The target is an aminoglycoside phosphotransferase from Agarivorans.

Target sequence: MLTLKRLKKIASGNTAEVFALSNKQVLKLYFDGYPPDEAENEFNKAKFAYLLGIPTPKPIDLLGLGTRQGLVFERCEGPSLAAYLQQHPKEAPHLACEFASLHATIHQYDASPLPLSQQRLSDKINRANVDHGLRQQALVKLETYPQENMLCHGDLHPANVILSDQGLMVIDWVDATQGPALADVARTELLIATSLITADSFEQQAYVELKQQFVAAYKRHYFQLSKRDELQLALWLPLVAIGRLSEKLAGSSFEQTLAIAQQGLI

Starting nanobody, numbered sequentially along the chain: QLQLVESGGGLVQAGGSLRLSCTASGSAKAMGWFRQGPGKEREFVAYIIVRENPTYYADSVKGRFTISRDNAKNTLYLQMNSLKSEDTAVYYCAALTGPSPSGDVWGKGTRVTVSS

A model of the two together, with the target as the first chain:
Amino acid sequence: MLTLKRLKKIASGNTAEVFALSNKQVLKLYFDGYPPDEAENEFNKAKFAYLLGIPTPKPIDLLGLGTRQGLVFERCEGPSLAAYLQQHPKEAPHLACEFASLHATIHQYDASPLPLSQQRLSDKINRANVDHGLRQQALVKLETYPQENMLCHGDLHPANVILSDQGLMVIDWVDATQGPALADVARTELLIATSLITADSFEQQAYVELKQQFVAAYKRHYFQLSKRDELQLALWLPLVAIGRLSEKLAGSSFEQTLAIAQQGLI
Amino acid sequence: QLQLVESGGGLVQAGGSLRLSCTASGSAKAMGWFRQGPGKEREFVAYIIVRENPTYYADSVKGRFTISRDNAKNTLYLQMNSLKSEDTAVYYCAALTGPSPSGDVWGKGTRVTVSS
Repeated sequence: MLTLKRLKKIASGNTAEVFALSNKQVLKLYFDGYPPDEAENEFNKAKFAYLLGIPTPKPIDLLGLGTRQGLVFERCEGPSLAAYLQQHPKEAPHLACEFASLHATIHQYDASPLPLSQQRLSDKINRANVDHGLRQQALVKLETYPQENMLCHGDLHPANVILSDQGLMVIDWVDATQGPALADVARTELLIATSLITADSFEQQAYVELKQQFVAAYKRHYFQLSKRDELQLALWLPLVAIGRLSEKLAGSSFEQTLAIAQQGLI
Repeated sequence: QLQLVESGGGLVQAGGSLRLSCTASGSAKAMGWFRQGPGKEREFVAYIIVRENPTYYADSVKGRFTISRDNAKNTLYLQMNSLKSEDTAVYYCAALTGPSPSGDVWGKGTRVTVSS
């Protein structure tokens, strides 16, 4: 009988814990309180990406324990890109270019079988705790924006990338959609720019500079590779920011995100 | 340049069946069917990834349509059963050969008309 006491926990996040099942496999086990199909949703999206040849750990099976849903992946060795960059900040420009190349490649895949990103964004804007006028402006603008069917990760940031000996490997496909590539880029920029750390002022300042350097190199390389219009990113950023305000954000992350939304929509 | 040639469209009564074919001139990573009805935008119908042949369907066609592929001939099929008048459309074959800035490669389409 498989029990949590016999498994080595190797990671934990807000939604799930990750346990070693063997040298070759890990179990991602959701906490209680998520929709009953959440693990299956992630499994199907990860399998879609994997079979198209996107660098991501192979999803193997669904496996629940008690009331908790879960899924099994091939084990991918290495630190997260986020953890690696904290220890090797001088590599930020180079690794930002690799991260951008990976994201641009993802955006070149048709994901028509996946849910629509603009519907997901509309639902999030409707739930956001913001002024009614701001919400309505965002919804009206969203309806005028063109639809796309590119594969969008929905939550790509350095903590969702493993730096392996085979290169960068993407994880956590649960939010994947078909949609506008630049909405996904806006999500990534926002996640990196508004993340918080708890540190003394010196370490906090160095971390802010690291994030700024990483985002600048990421955007520069992404637009060089994709040939997309960077001016269009500015159109998406405030809408994606409002959508993020439907999430549980604390402290200055909420305030920074709201400022971006208000500044872009005036 | 990958080329896609569709065939099998035609006129059919509601409740009937048709089989569409799409022959590809080269390799693809994934292939699918899309359709555009009168006055409507083009919509997803079905998709297959060449690796392991998982299949995907729009909700409106699940249980009635079956996508399949002959790996040796690079030929994609769409078996359409229990056809309804709302299935009337031009059906397009599409293929993803790899990452591409312009997305899928498209065929010229084949017309399916379902009469009541």

All structures and binding effects here are computed, and confirming them would take experiments.

## Asp104 to Tyr

The variant with nanobody Asp104 swapped to Tyr looks like a far worse predicted binder than the starting design, our first baseline. Asp104 lies against target Asp110, putting negative charges close together. Tyrosine keeps the contact and removes the repulsion, which sounds helpful, so the contacts don't explain the loss. The aspartate stays.

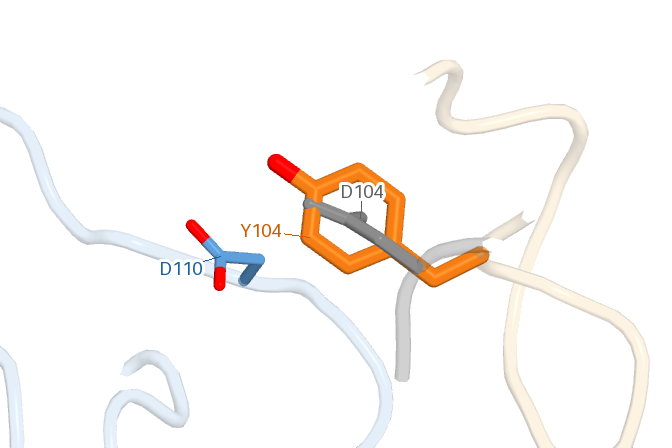
Asp104 to Tyr beside target Asp110, with the old side chain in gray, the new one in orange and the target residue in blue. Only one of the repeated predictions is pictured each time, with dashes for its possible hydrogen bonds; some don't hold up in repeat predictions, and the text doesn't count them.

## Glu52 to Ile

Here is the call for Glu52 to Ile: predicted binding is sharply down. Glu52 rests against target Leu51, a helix residue that might seem to suit a hydrophobic partner. With isoleucine, though, the nanobody can no longer be placed reliably on the target. Glutamate may contribute something beyond that contact.

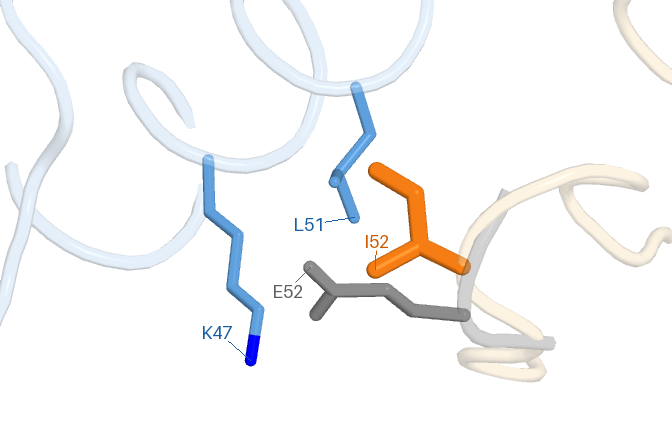
Glu52 to Ile, laid onto the baseline pose near target Lys47 and Leu51.

## Gly98 to Arg and Asp104 to Tyr

Once Gly98 to Arg and Asp104 to Tyr are in the sequence, affinity is expected to be much lower. Gly98 only grazes target Gln108, and the arginine finds no lasting partner. Tyr104 again meets target Asp110, while nanobody Ser100 loses its backbone hydrogen bond to target Gln108. The tyrosine is already costly alone, so the arginine's share is unclear.

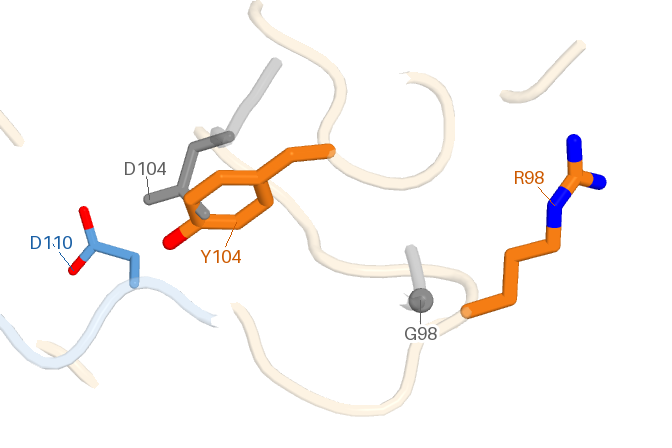
Gly98 to Arg and Asp104 to Tyr, shown with target Asp110.

## Gly103 to Phe

The Gly103 to Phe variant is predicted to bind far more weakly than the baseline. A faint touch on target Met150 gives way to a ring lying against target Asp110, and nanobody Tyr47 gains a hydrogen bond to that aspartate's backbone. But nanobody Lys29 loses its bond to the backbone of target Leu52, and nanobody Pro99 leaves target Thr105 and Gln108. Making room for the ring may shift the rest of the interface.

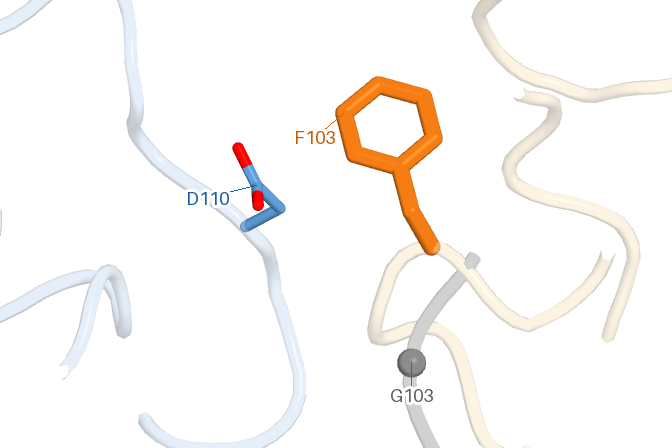
Gly103 to Phe beside target Asp110, with the old nanobody laid onto the new pose.

## Gly103 to Asn and Asp104 to Arg

For Gly103 to Asn with Asp104 to Arg, the call is a steep drop in computed binding. Arg104 turns the repulsion with target Asp110 into a salt bridge, while Asn103 makes no consistent contact. Elsewhere, nanobody Arg51 loses its hydrogen bond to the backbone of target Tyr50, and nanobody Pro99 and Ser100 both let go of target Gln108. Those losses may outweigh the attractive charge pair.

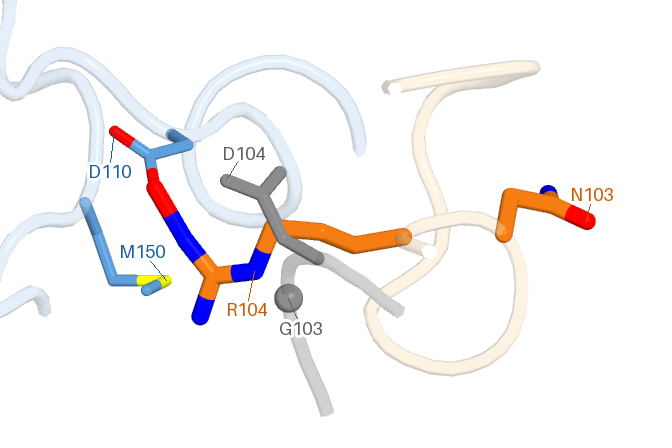
Gly103 to Asn and Asp104 to Arg, with target Asp110 and Met150.

## Tyr56 to Ile and Ser100 to His

With Tyr56 to Ile and Ser100 to His in place, modelled affinity is far lower. In the baseline, Tyr56 nestles against target Phe48 and Pro113, both good partners for an aromatic ring, and Ser100 bonds backbone to backbone with target Gln108. The variant has no dependable binding geometry. Losing the ring is a plausible cause, though the histidine could also be responsible.

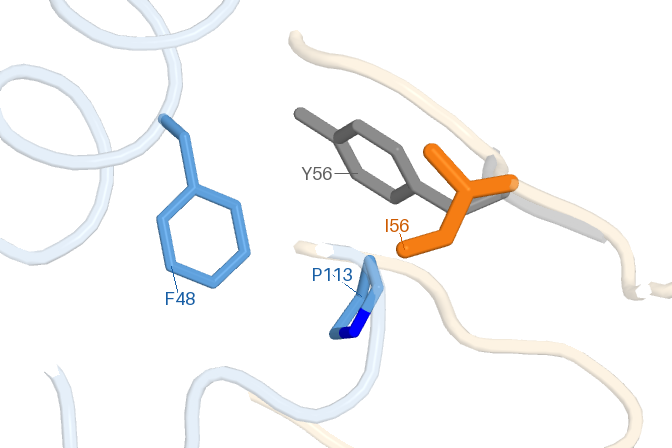
Tyr56 to Ile, overlaid on the baseline pose beside target Phe48 and Pro113.

## Glu52 to Ala

The Glu52 to Ala variant looks much worse than the baseline in predicted binding. Where glutamate leans on target Leu51, alanine leaves the whole docking arrangement uncertain, just as isoleucine does. With a small and a larger nonpolar residue both failing, glutamate's charge or polarity may be what matters, although its contacts don't show why.

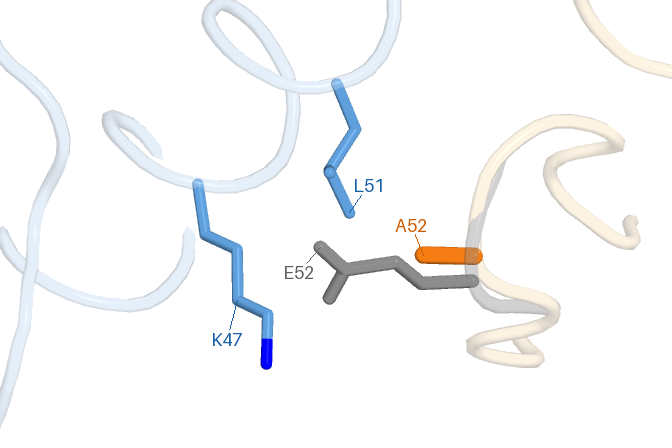
Glu52 to Ala, placed on the baseline pose near target Lys47 and Leu51.

## Pro99 to Leu

The call for Pro99 to Leu is that predicted binding falls a long way. Pro99 fits against target Thr105, Gln108 and Tyr109, where a helix runs into a loop. With leucine, no convincing complex emerges. The longer, branched side chain may be hard to accommodate here. The starting design remains the baseline.

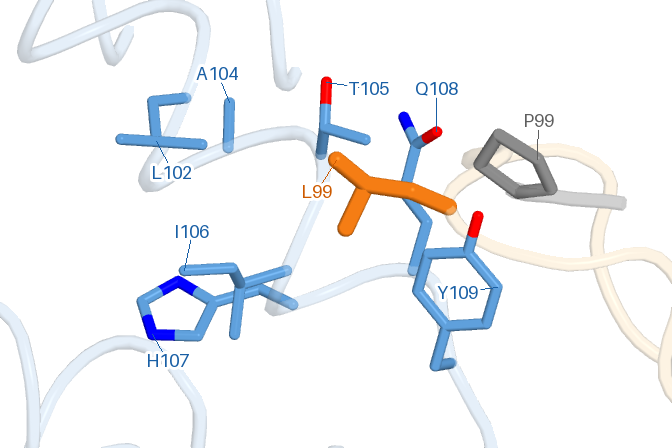
Pro99 to Leu, laid onto the baseline pose among target residues including Thr105, Gln108 and Tyr109.

## Leu96 to Ile and Pro99 to Gly

Once Leu96 to Ile and Pro99 to Gly are in the sequence, affinity is predicted to be higher. Ile96 keeps leucine's contact with target Tyr109, while Gly99 gives up proline's packing. Nanobody Lys29 now reaches target Tyr109, and nanobody Tyr47 hydrogen bonds to the backbone of target Asp110. Meanwhile, nanobody Ser100 loses its bond to target Gln108, and nanobody Asp104 stops pressing against target Asp110.

A more flexible nanobody loop may let the surrounding residues settle better, but neither swap can take the credit alone. Both carry forward into the new baseline.

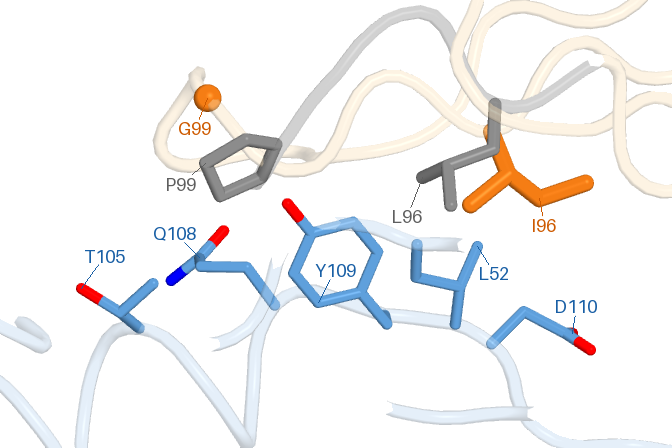
Leu96 to Ile and Pro99 to Gly, with target Leu52, Thr105, Gln108, Tyr109 and Asp110.

## Gly98 to Arg and Gly99 to Pro

The variant combining Gly98 to Arg and Gly99 to Pro is modelled as a far poorer binder than the new baseline. Gly98 skims target Gln108 and Tyr109, whereas arginine holds on to nothing, and the restored proline only brushes that glutamine. Nanobody Lys29 gains a hydrogen bond to target Tyr109, and packing against target Asp110 passes from nanobody Tyr47 to Ile96. Replacing both glycines may deny the loop a shape it needs.

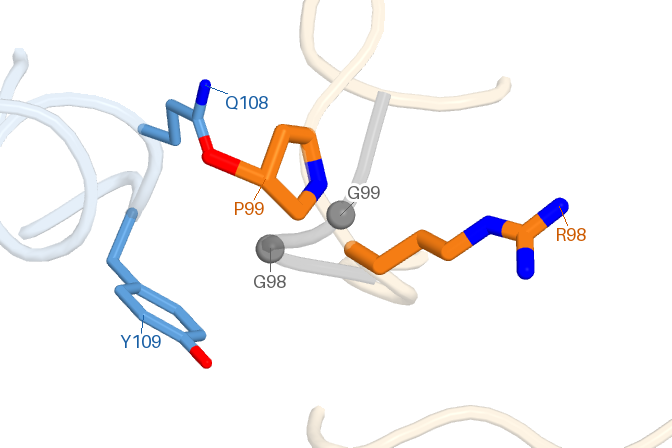
Gly98 to Arg and Gly99 to Pro near target Gln108 and Tyr109.

## Ile49 to Phe and Arg51 to Thr

Here is the call for Ile49 to Phe with Arg51 to Thr: computed binding is far down. Phe49 covers the same target residues as isoleucine (Phe48, Leu51 and Leu52), while Thr51 keeps target Leu51 but drops Tyr50.

Around them, nanobody Lys29 picks up target Leu52, and nanobody Tyr47 trades packing for a hydrogen bond at target Asp110. Nanobody Glu52 and Ile96 lose target Leu51 and Tyr109, respectively. The bulkier ring may displace its neighbors, though the swaps' effects can't be separated.

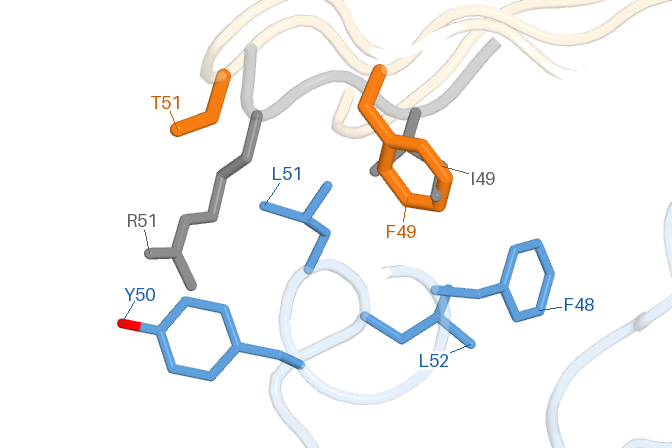
Ile49 to Phe and Arg51 to Thr, with target Phe48, Tyr50, Leu51 and Leu52.

## Ile96 to Tyr

With Ile96 to Tyr in the sequence, expected affinity is much lower. Isoleucine sits against target Tyr109, but the new tyrosine makes no stable contact with the target. Since leucine also reaches that ring, the position seems to suit an aliphatic side chain better than a large aromatic one.

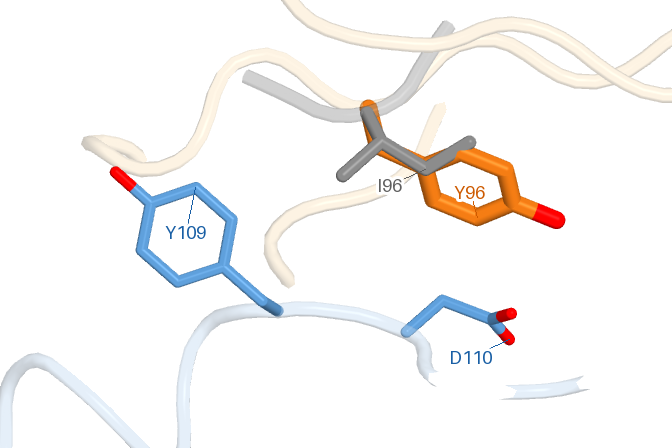
Ile96 to Tyr near target Tyr109 and Asp110.

## Gly98 to Ala

The Gly98 to Ala variant looks like a far weaker predicted binder than the baseline. Alanine firms up glycine's glancing contact with target Tyr109, while nanobody Tyr47 loses its packing against target Asp110. Such a large penalty for a methyl group suggests that the loop needs glycine's small size or its unusual range of backbone angles. That would also fit the results with arginine here.

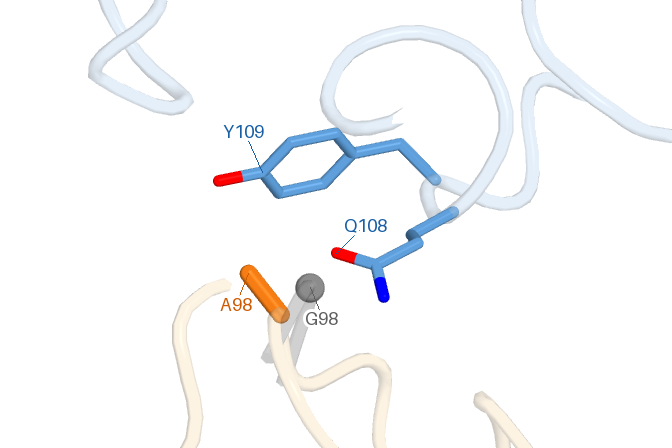
Gly98 to Ala beside target Gln108 and Tyr109.

## Ala30 to Trp

For Ala30 to Trp, the prediction is that binding drops steeply. Ala30 just reaches target Leu52, and a bigger hydrophobic group could in principle bury more of it. Instead, the nanobody's placement becomes uncertain, perhaps because there is no room for tryptophan.

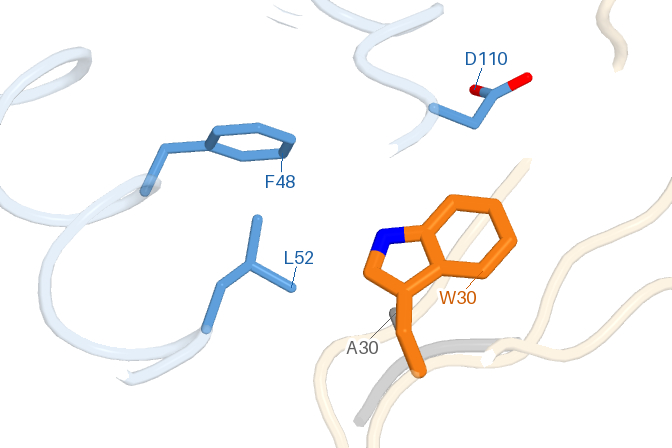
Ala30 to Trp, overlaid on the baseline pose with target Phe48, Leu52 and Asp110.

## Arg51 to Leu

Once Arg51 to Leu is in the sequence, computed affinity is higher. The baseline's arginine lies along target Tyr50 and Leu51. The new leucine touches only the target's Leu51, and no contacts are gained elsewhere. A nonpolar side chain may suit this hydrophobic stretch of helix better than a long, charged one. Threonine makes the same contact, but it is smaller, more polar and appears only alongside Ile49 to Phe. The leucine joins Ile96 and Gly99 in the baseline.

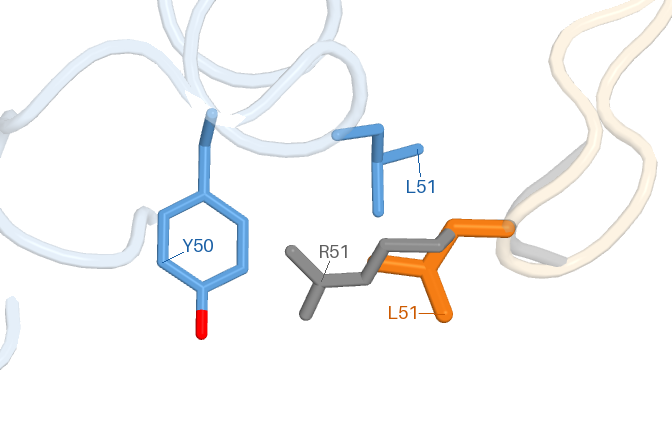
Nanobody Arg51 to Leu beside target Tyr50 and Leu51.

## Ile96 to Leu and Gly99 to Pro

The variant with Ile96 to Leu and Gly99 to Pro is predicted to be a worse binder than the baseline. Restoring these starting residues brings back familiar contacts: Pro99 meets target Thr105, Gln108 and Tyr109, nanobody Ser100 and Pro101 return to target Gln108, and nanobody Lys29 bonds to the backbone of target Leu52.

In exchange, Lys29 leaves target Tyr109, and target Asp110 loses both its packing with nanobody position 96 and its backbone bond with nanobody Tyr47. The hold on the target's Tyr109 and Asp110 appears to be worth more than the restored contacts, so Ile96 and Gly99 stay.

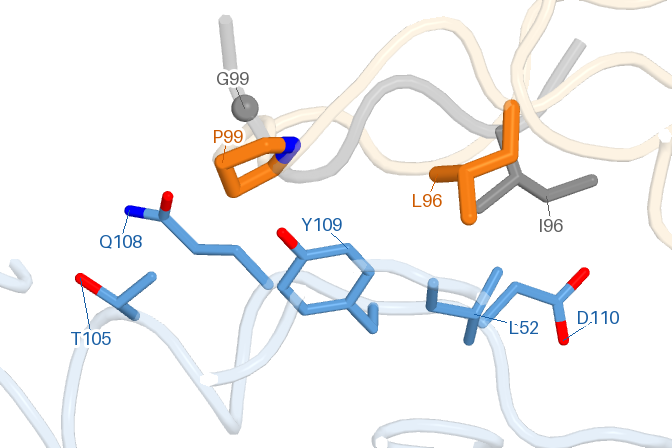
Ile96 to Leu and Gly99 to Pro, with target Leu52, Thr105, Gln108, Tyr109 and Asp110.

## Tyr56 to Arg and Gly98 to Leu

Here is the call for Tyr56 to Arg with Gly98 to Leu: modelled binding is heavily down. One swap replaces the ring against target Phe48 and Pro113 with a charged chain, and the other adds bulk where glycine lightly touches target Gln108 and Tyr109. No trustworthy pose results. Either could be responsible, particularly as even alanine is costly at position 98.

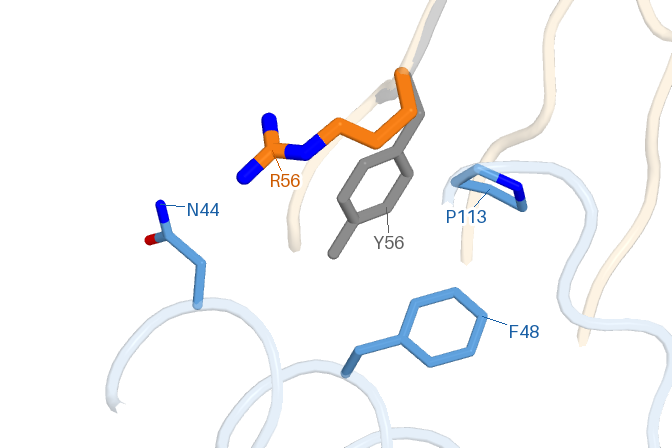
Tyr56 to Arg, laid onto the baseline pose with target Asn44, Phe48 and Pro113.

## What this target wants

The best design carries Arg51 to Leu, Leu96 to Ile and Pro99 to Gly. It is predicted to bind far better than the start, with a confidently modelled interface.

Its sequence: QLQLVESGGGLVQAGGSLRLSCTASGSAKAMGWFRQGPGKEREFVAYIIVLENPTYYADSVKGRFTISRDNAKNTLYLQMNSLKSEDTAVYYCAAITGGSPSGDVWGKGTRVTVSS

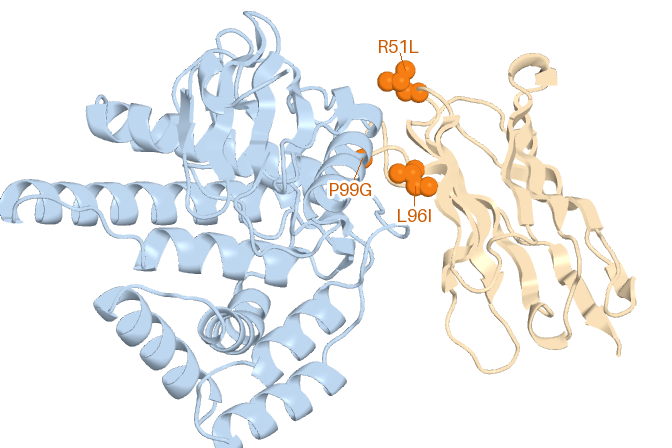
The whole final complex, with the target in pale blue, the nanobody in pale orange and the changed side chains as orange spheres.

The predictions favor a binder that spans the target's hydrophobic helix face (Phe48, Leu51 and Leu52) and its loop from Tyr109 to Pro113. On the helix, they favor medium-sized aliphatic side chains at nanobody positions 49 and 51, with nanobody Glu52 and Pro54 alongside. The rings of nanobody Tyr47 and Tyr56 bridge target Phe48 and Pro113, while nanobody Phe34 and Phe44 cover target Ser112. Along the same target loop, Tyr109 is held by nanobody Lys29 and Ile96, and the backbone of target Asp110 bonds to nanobody Tyr47. Nanobody positions 29, 34, 44, 47 and 54 are never swapped, so their roles rest on modelled contacts alone.

In the nanobody's own loop, the predictions favor keeping Gly98 and pairing Ile96 with Gly99. They argue against large aromatics at positions 30, 96, 103 and 104, leucine at 99, and nonpolar replacements for Glu52. Both variants that remove Tyr56 also fare badly, though each carries another swap. Even nanobody Asp104, despite its like charge beside target Asp110, is kept in preference to every replacement tried: on this target, a promising local contact needs weighing against what shifts across the rest of the interface.